Researcher: The surface this nanobody covers is one face of a helix and the loops beside it, on a nuclear transport factor 2 family protein from Labrys.

The target sequence is: MSHATANKAILENAYRRWNETRGDSVEELLDICAEEILWGSLAGGVKPLAFTAKAVGKSDVRNYFEGLLAAWSMNYYNVDYFVAEDDRVVVVGSTKWTNKQTGKACETPKTDIWRFRDGRAIEFFEYYDTAQILDAAKP

The starting nanobody is: QVQLVESGGGLVQPRGSLRLSCAASGFSLSKKTASWYRQAPGKEREMVSTISRSGKYINYSDSVKGRFTISRDNAKNTVYLHMNSLKPEDTAVYYCNAGSIDRFPWGQGTQVTVSS

Numbering is sequential along each chain, not an antibody scheme. How do the two meet?

Modeller: The binder's CDR2 lies along the target helix from Arg62 to Ala70. CDR1 and CDR3 reach target Asp24, and the framework meets target Lys100 and Gln101. All structures and outcomes here come from computer prediction, with nothing measured in an assay.

Researcher: Take S54N in CDR2. Ser54 hydrogen bonds to target Glu66 through both backbone and side chain. What happens?

Modeller: The design ranks worse, so the start remains the running best. Asn54 merely rests against Glu66, and binder Ser52 loses its bond to that glutamate too, although binder Arg53 gains one through its backbone. Serine's short hydroxyl probably fits this network better than a longer amide.

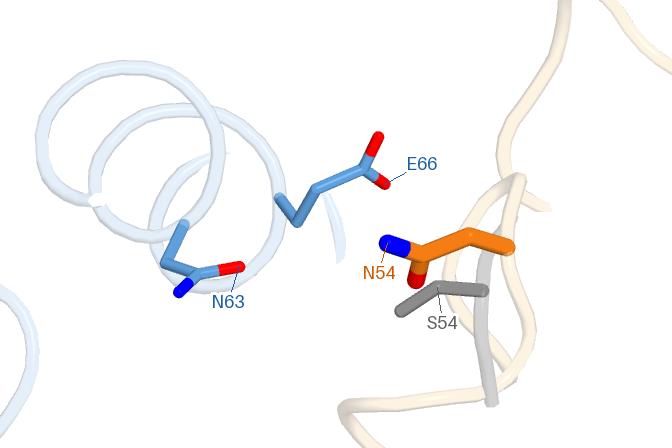
S54N beside target Asn63 and Glu66, with the old side chain gray, the new one orange and target residues blue. Dashes in these pictures mark polar contacts in a single prediction; the description keeps to bonds found in a majority of the models.

Researcher: What about S100N+D102A in CDR3? Ser100 only grazes target Arg22, Asp24, Ser73 and Met74, while Asp102 forms a salt bridge with Arg22.

Modeller: Predicted affinity is higher, and this becomes the running best. Asn100 hydrogen bonds to the backbones of target Arg22 and Met74, while Ala102 has no lasting contact. An amide linking two stretches of backbone may outweigh the lost salt bridge, but the two mutations are not separated here.

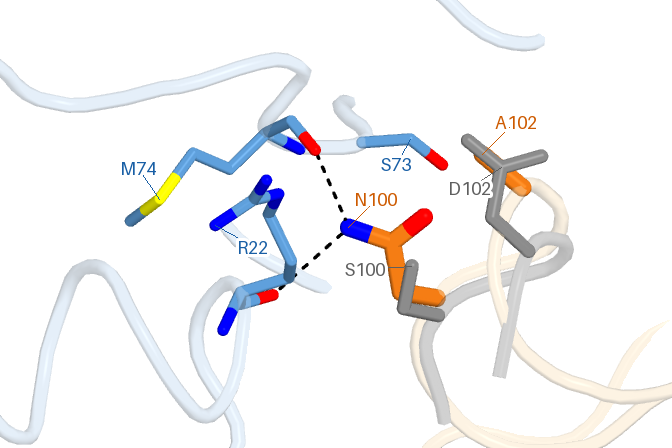
S100N+D102A with target Arg22, Ser73 and Met74.

Researcher: And T50W+N100Y? Thr50 in CDR2 bonds to the backbone of target Ala70, and Asn100 has those new backbone bonds.

Modeller: The pair is predicted to destabilize the complex severely, and neither mutation is kept. No reliable binding arrangement emerges, so there are no new contacts to read. Large rings may not fit where small polar groups approach the target backbone.

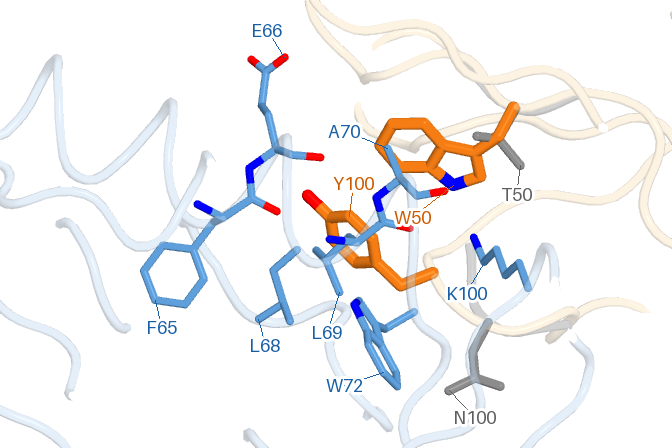
T50W+N100Y laid onto the earlier design's pose, near target Leu69, Ala70, Trp72 and Lys100.

Researcher: In CDR1, consider K31S+K32Y+T33D. Lys31 has no regular partner, Lys32 pairs with target Asp24, and Thr33 rests on target Leu69 and Ala70.

Modeller: That design ranks far worse and is dropped, with the binder's placement left uncertain. Giving up a salt bridge and putting a carboxylate against nonpolar side chains could both be costly.

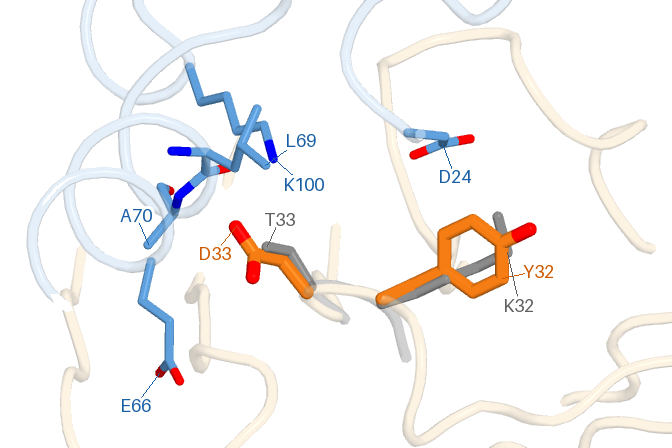
K32Y and T33D laid onto the earlier design's pose, near target Asp24, Leu69 and Ala70.

Researcher: How does Y57M+R103H fare? Tyr57 in CDR2 covers target Asn63, Glu66 and Gly67. Arg103 in CDR3 bonds to the backbone of target Glu20 and leans on Thr21 and Arg22.

Modeller: Predicted affinity is much lower, so the running best stands. The model cannot dock this design with confidence. A target glycine leaves a flat patch of helix that a ring may cover better than flexible methionine, though His103 could share the blame.

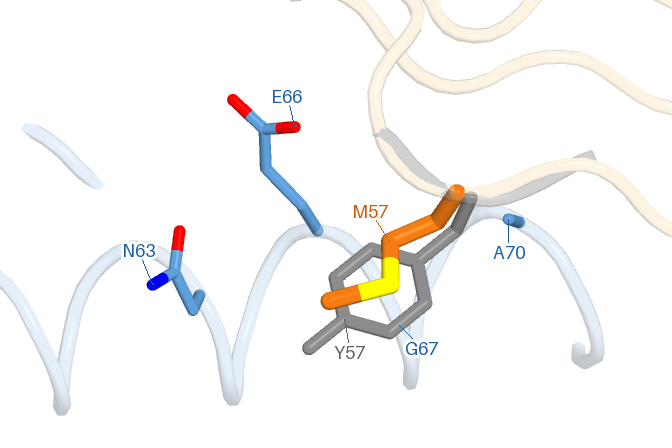
Y57M against target Asn63, Glu66, Gly67 and Ala70.

Researcher: Then K56R+Y57F+R103D? Lys56 in CDR2 touches target Asn63, and Tyr57 and Arg103 sit as just described.

Modeller: This set is predicted to stabilize the complex, and all three mutations carry forward. Arg56 still touches Asn63, and Phe57 covers the same helix residues, so the tyrosine hydroxyl seems dispensable. Asp103 forms a salt bridge with target Arg22. Replacing a like charge with an opposite one is a plausible source of the gain, although it is not isolated.

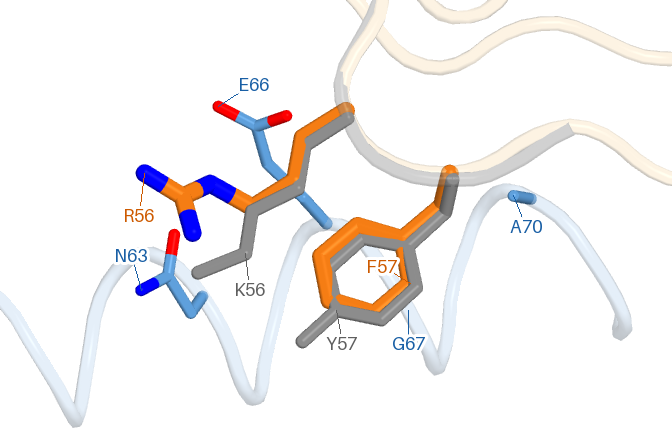
K56R and Y57F with target Asn63, Glu66, Gly67 and Ala70.

Researcher: What of N59V+I101Q? Asn59 in CDR2 bonds to the backbone of target Ala70, and Ile101 in CDR3 just brushes target Ser73.

Modeller: It ranks much worse and is set aside. Val59 touches Ala70, but its side chain cannot hydrogen bond. Binder Gln101 turns to target Thr21 and Arg22, bonding to the former's backbone. Meanwhile binder Thr50 and Asn100 lose their bonds to the backbones of target Ala70 and Met74. The new contacts, including a bond from binder Asp62 to target Gln101, apparently do not repay those losses.

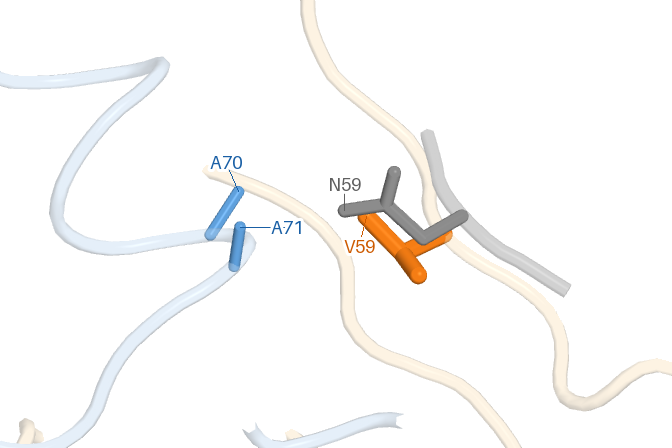
N59V beside target Ala70 and Ala71.

Researcher: Next is S54D+G55R+R56Y in CDR2. Ser54 bonds to target Glu66, Gly55 lies at the edge of contact with it, and Arg56 meets target Asn63.

Modeller: Predicted affinity falls sharply, and the mutations are discarded. The docking is too uncertain to interpret, but Asp54 would face another negative charge, and the loop may depend on glycine's flexibility.

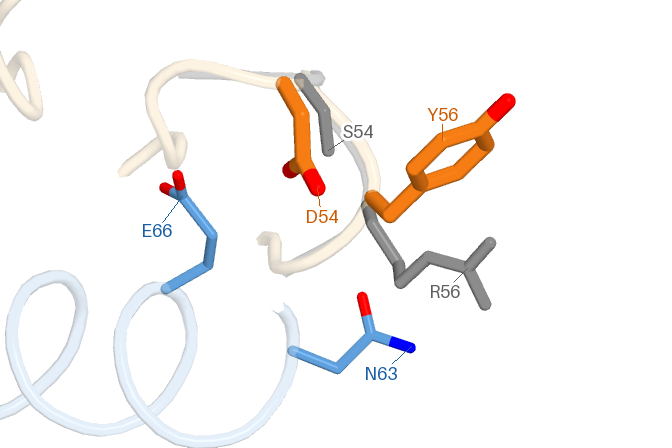
S54D and R56Y near target Asn63 and Glu66.

Researcher: And S54V+G55P+N100L? Ser54 and Gly55 are again by target Glu66, and Asn100 links the backbones of target Arg22 and Met74.

Modeller: A large destabilization is predicted, with no dependable structure, so the running best is unchanged. Valine and leucine side chains cannot hydrogen bond, and proline restricts the loop's shape. Any of these might be responsible.

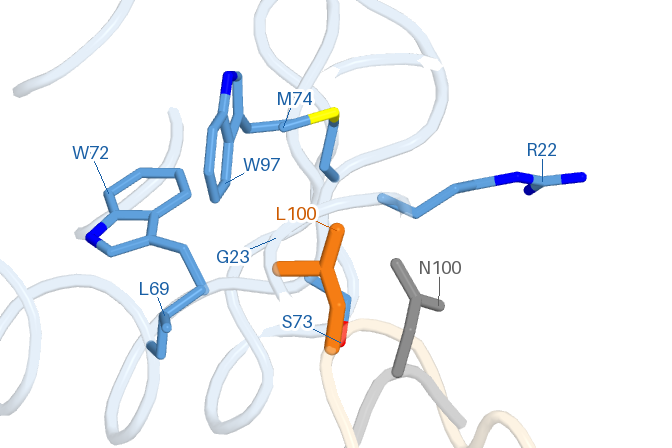
N100L laid onto the earlier design's pose, among target Arg22, Gly23, Trp72, Ser73 and Met74.

Researcher: What does T50Y+R56Q+N100H do? Thr50 bonds to target Ala70, Arg56 touches target Asn63, and Asn100 bonds to target Arg22 and Met74.

Modeller: It ranks far below the running best and is not kept. The binder finds no convincing position. Histidine can hydrogen bond, but its ring may not reproduce the amide's geometry, and tyrosine may crowd position 50.

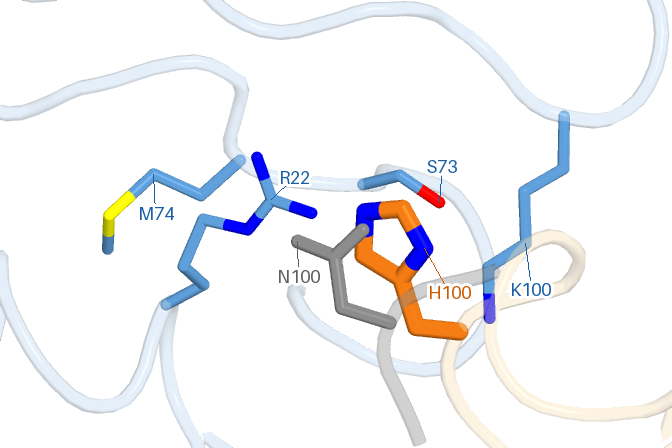
N100H with target Arg22, Ser73, Met74 and Lys100.

Researcher: Suppose the only mutation is N100D, at that same link between the backbones of target Arg22 and Met74.

Modeller: Predicted affinity is far lower, so Asn100 stays. Asp100 touches Arg22 and bonds to the backbone of target Gly23, but loses both original bonds and sits near negatively charged target Asp24. Since the two side chains are almost the same shape, asparagine's neutrality and its ability to donate hydrogen bonds are probably what matter.

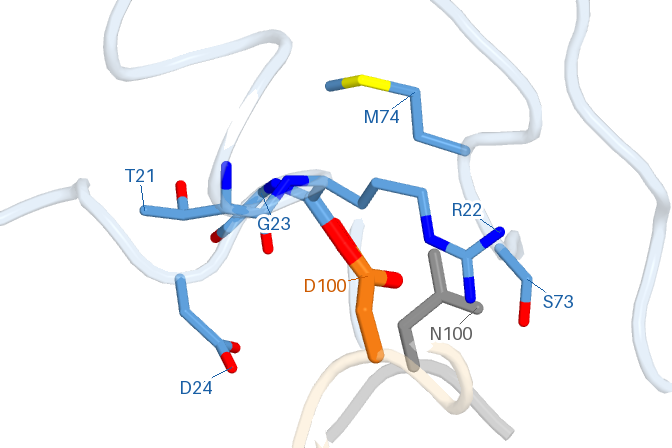
N100D with target Arg22, Gly23, Asp24 and Met74.

Researcher: How about T33M+F57R? Thr33 lies against target Leu69 and Ala70, and Phe57 against target Asn63, Glu66 and Gly67.

Modeller: These are predicted to destabilize the complex greatly and are left behind. No trustworthy pose results. Both put long, flexible chains where a compact group or flat ring meets the helix, which may spoil a close fit.

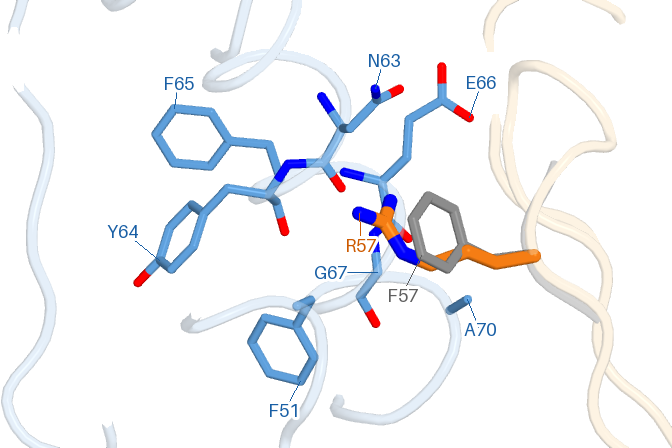
F57R laid onto the earlier design's pose, near target Asn63, Glu66, Gly67 and Ala70.

Researcher: In CDR3, Ala102 makes only glancing contact with target Arg22. What comes of A102L?

Modeller: The design ranks better and becomes the running best. Leu102 settles against Ser73 and Asn75 on a target strand. Binder Asn100 now touches Ser73 as well, and binder Tyr37 and Gly99 gain hydrogen bonds with target Lys100. The larger nonpolar side chain seems to seat the loop on the strand, helping other residues reach their partners.

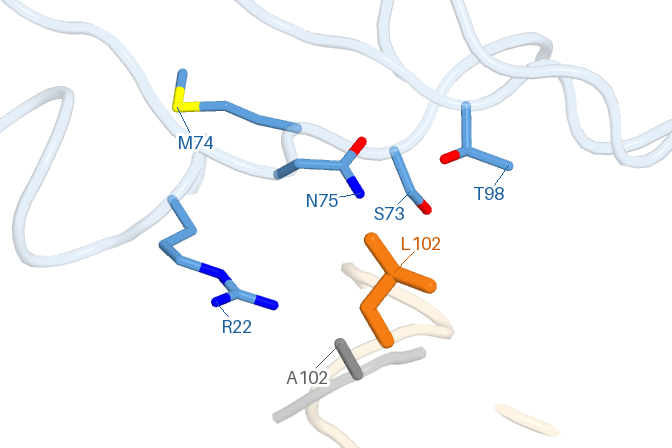
A102L with target Arg22, Ser73, Asn75 and Thr98.

Researcher: And I101Q on its own? Ile101 now bonds through its backbone to target Ser73 and lies against target Lys100.

Modeller: Predicted affinity drops a long way, and isoleucine is retained. Binder Gln101 holds no consistent contact. The bonds from binder Tyr37 and Gly99 to target Lys100 vanish, as does the one from binder Asn100 to target Arg22. Isoleucine's branched hydrocarbon probably helps hold the loop in place. This mutation may also have contributed to the earlier result with N59V.

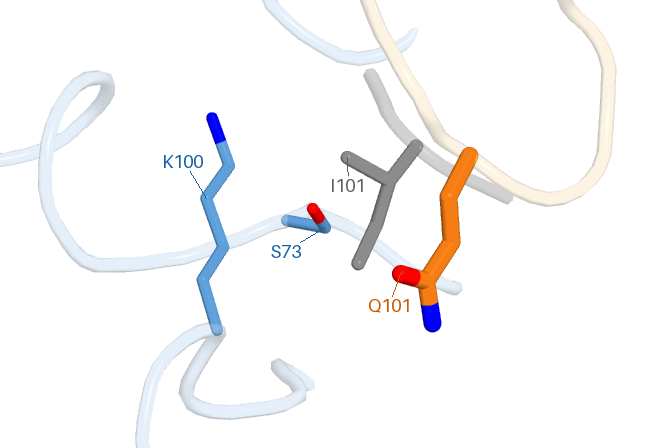
I101Q near target Ser73 and Lys100.

Researcher: What about T50L alone, where Thr50 bonds to the backbone of target Ala70?

Modeller: It ranks far worse, so Thr50 remains. Leu50 touches target Ala70 and Lys100 without the hydrogen bond. Binder Asn59 also loses its Ala70 bond and turns to target Gln101, and binder Thr33 leaves target Leu69, despite small gains in contact elsewhere. A small hydroxyl-bearing residue seems to suit this end of the helix, consistent with the tryptophan and tyrosine designs.

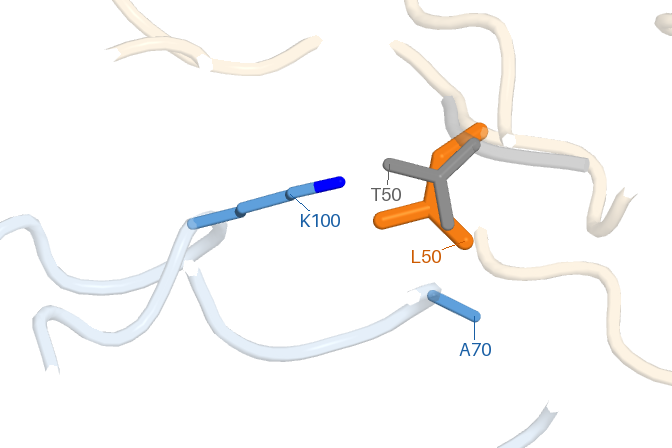
T50L beside target Ala70 and Lys100.

Researcher: Gly99 in CDR3 bonds through its backbone to target Lys100. What does G99T do?

Modeller: It is predicted to destabilize the complex strongly, and glycine stays. Thr99 gains a bond to target Asp24, but the Lys100 bonds from this position and binder Tyr37 go, along with binder Asn100's bond to target Met74. Binder Asn100 and Ile101 make new contacts with target Leu69 and Arg22 respectively, suggesting that the added side chain displaces the loop.

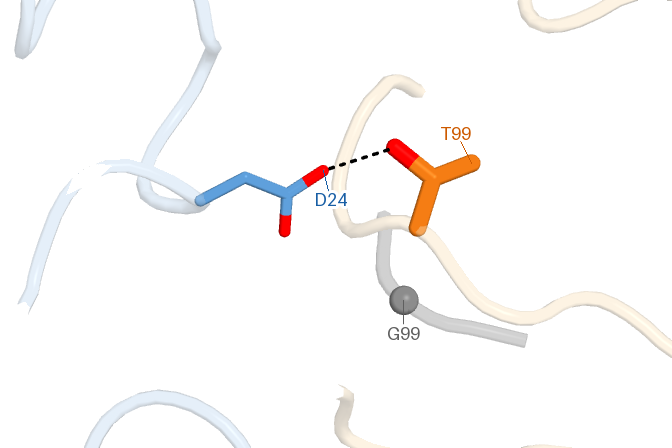
G99T with target Asp24.

Researcher: Consider T33V+G99K+D103Y. Thr33 meets target Leu69 and Ala70, Gly99 bonds to target Lys100, and Asp103 pairs with target Arg22.

Modeller: Predicted affinity is much lower, and none is adopted. The model offers no firm arrangement. Lysine adds bulk and a positive charge near target Lys100, and tyrosine cannot make the salt bridge. The milder valine mutation cannot be judged separately.

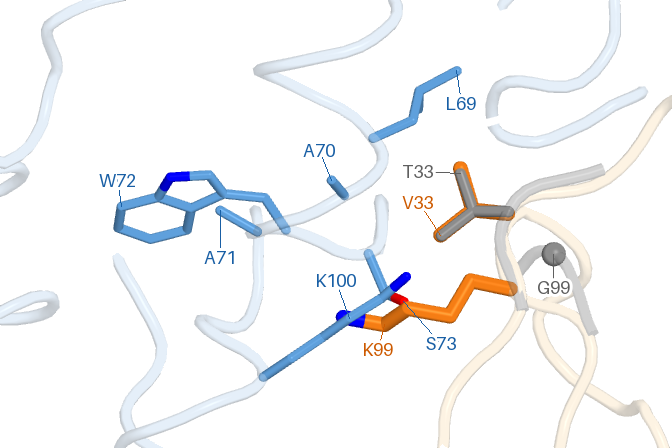
T33V and G99K laid onto the earlier design's pose, near target Leu69, Ala70, Ser73 and Lys100.

Researcher: And R53T+N100W+D103E? Arg53 in CDR2 pairs with target Glu27 and touches Glu66, close to positively charged target Arg62. Asn100 bonds to target Arg22 and Met74, and Asp103 pairs with Arg22.

Modeller: This ranks far worse and is dropped, again without a credible pose. Glu103 preserves the charge, so the lost Glu27 salt bridge and the bulk of Trp100 are likelier causes, though that is inference.

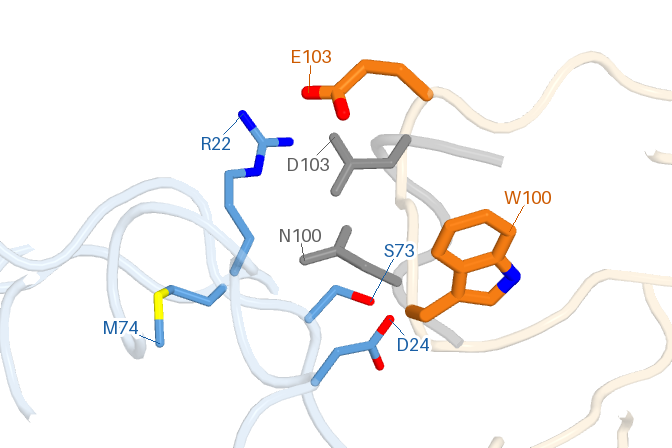
N100W and D103E laid onto the earlier design's pose, near target Arg22, Asp24, Ser73 and Met74.

Researcher: Which design is best overall?

Modeller: The one carrying K56R+Y57F+S100N+D102L+R103D relative to the start. It ranks far better than the starting nanobody, and its interface is predicted with confidence.

Its sequence is: QVQLVESGGGLVQPRGSLRLSCAASGFSLSKKTASWYRQAPGKEREMVSTISRSGRFINYSDSVKGRFTISRDNAKNTVYLHMNSLKPEDTAVYYCNAGNILDFPWGQGTQVTVSS

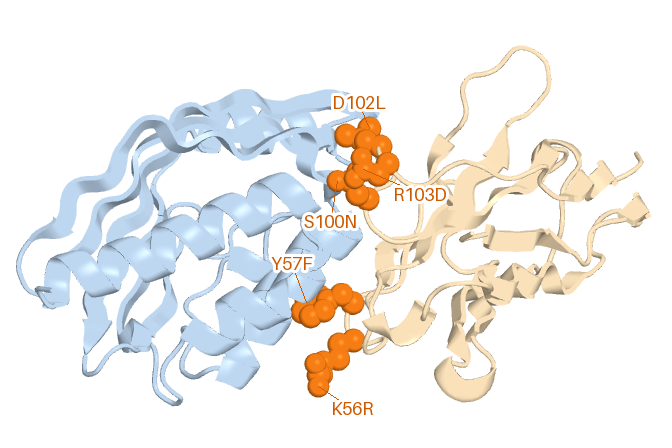
The final complex, with the target pale blue, the binder pale orange and side chains that differ from the start as orange spheres.

Researcher: So what does this target want from a binder?

Modeller: Along the target helix, the predictions favor small polar side chains and a flat ring. Binder Ser52 and Ser54 bond to target Glu66, Thr50 and Asn59 bond to the backbone of target Ala70, and Phe57 covers target Gly67. Compact binder Thr33 meets target Leu69, and Arg56 bonds to target Asn63. Opposite charges pair up around these: binder Lys32, Arg53 and Asp103 with target Asp24, Glu27 and Arg22 respectively.

In CDR3, they favor glycine at 99, a neutral amide at 100 to link the backbones of target Arg22 and Met74, and branched nonpolar residues at 101 and 102 against target Lys100 and the Ser73 to Asn75 strand.

Single mutations argue against asparagine at binder position 54, leucine at 50, threonine at 99, aspartate at 100 and glutamine at 101. Combined mutations suggest, less firmly, avoiding rings at 50 and 100 and flexible chains at 57. Above all, the predictions disfavor gaining a contact at the price of the hydrogen bonds to the target's backbone.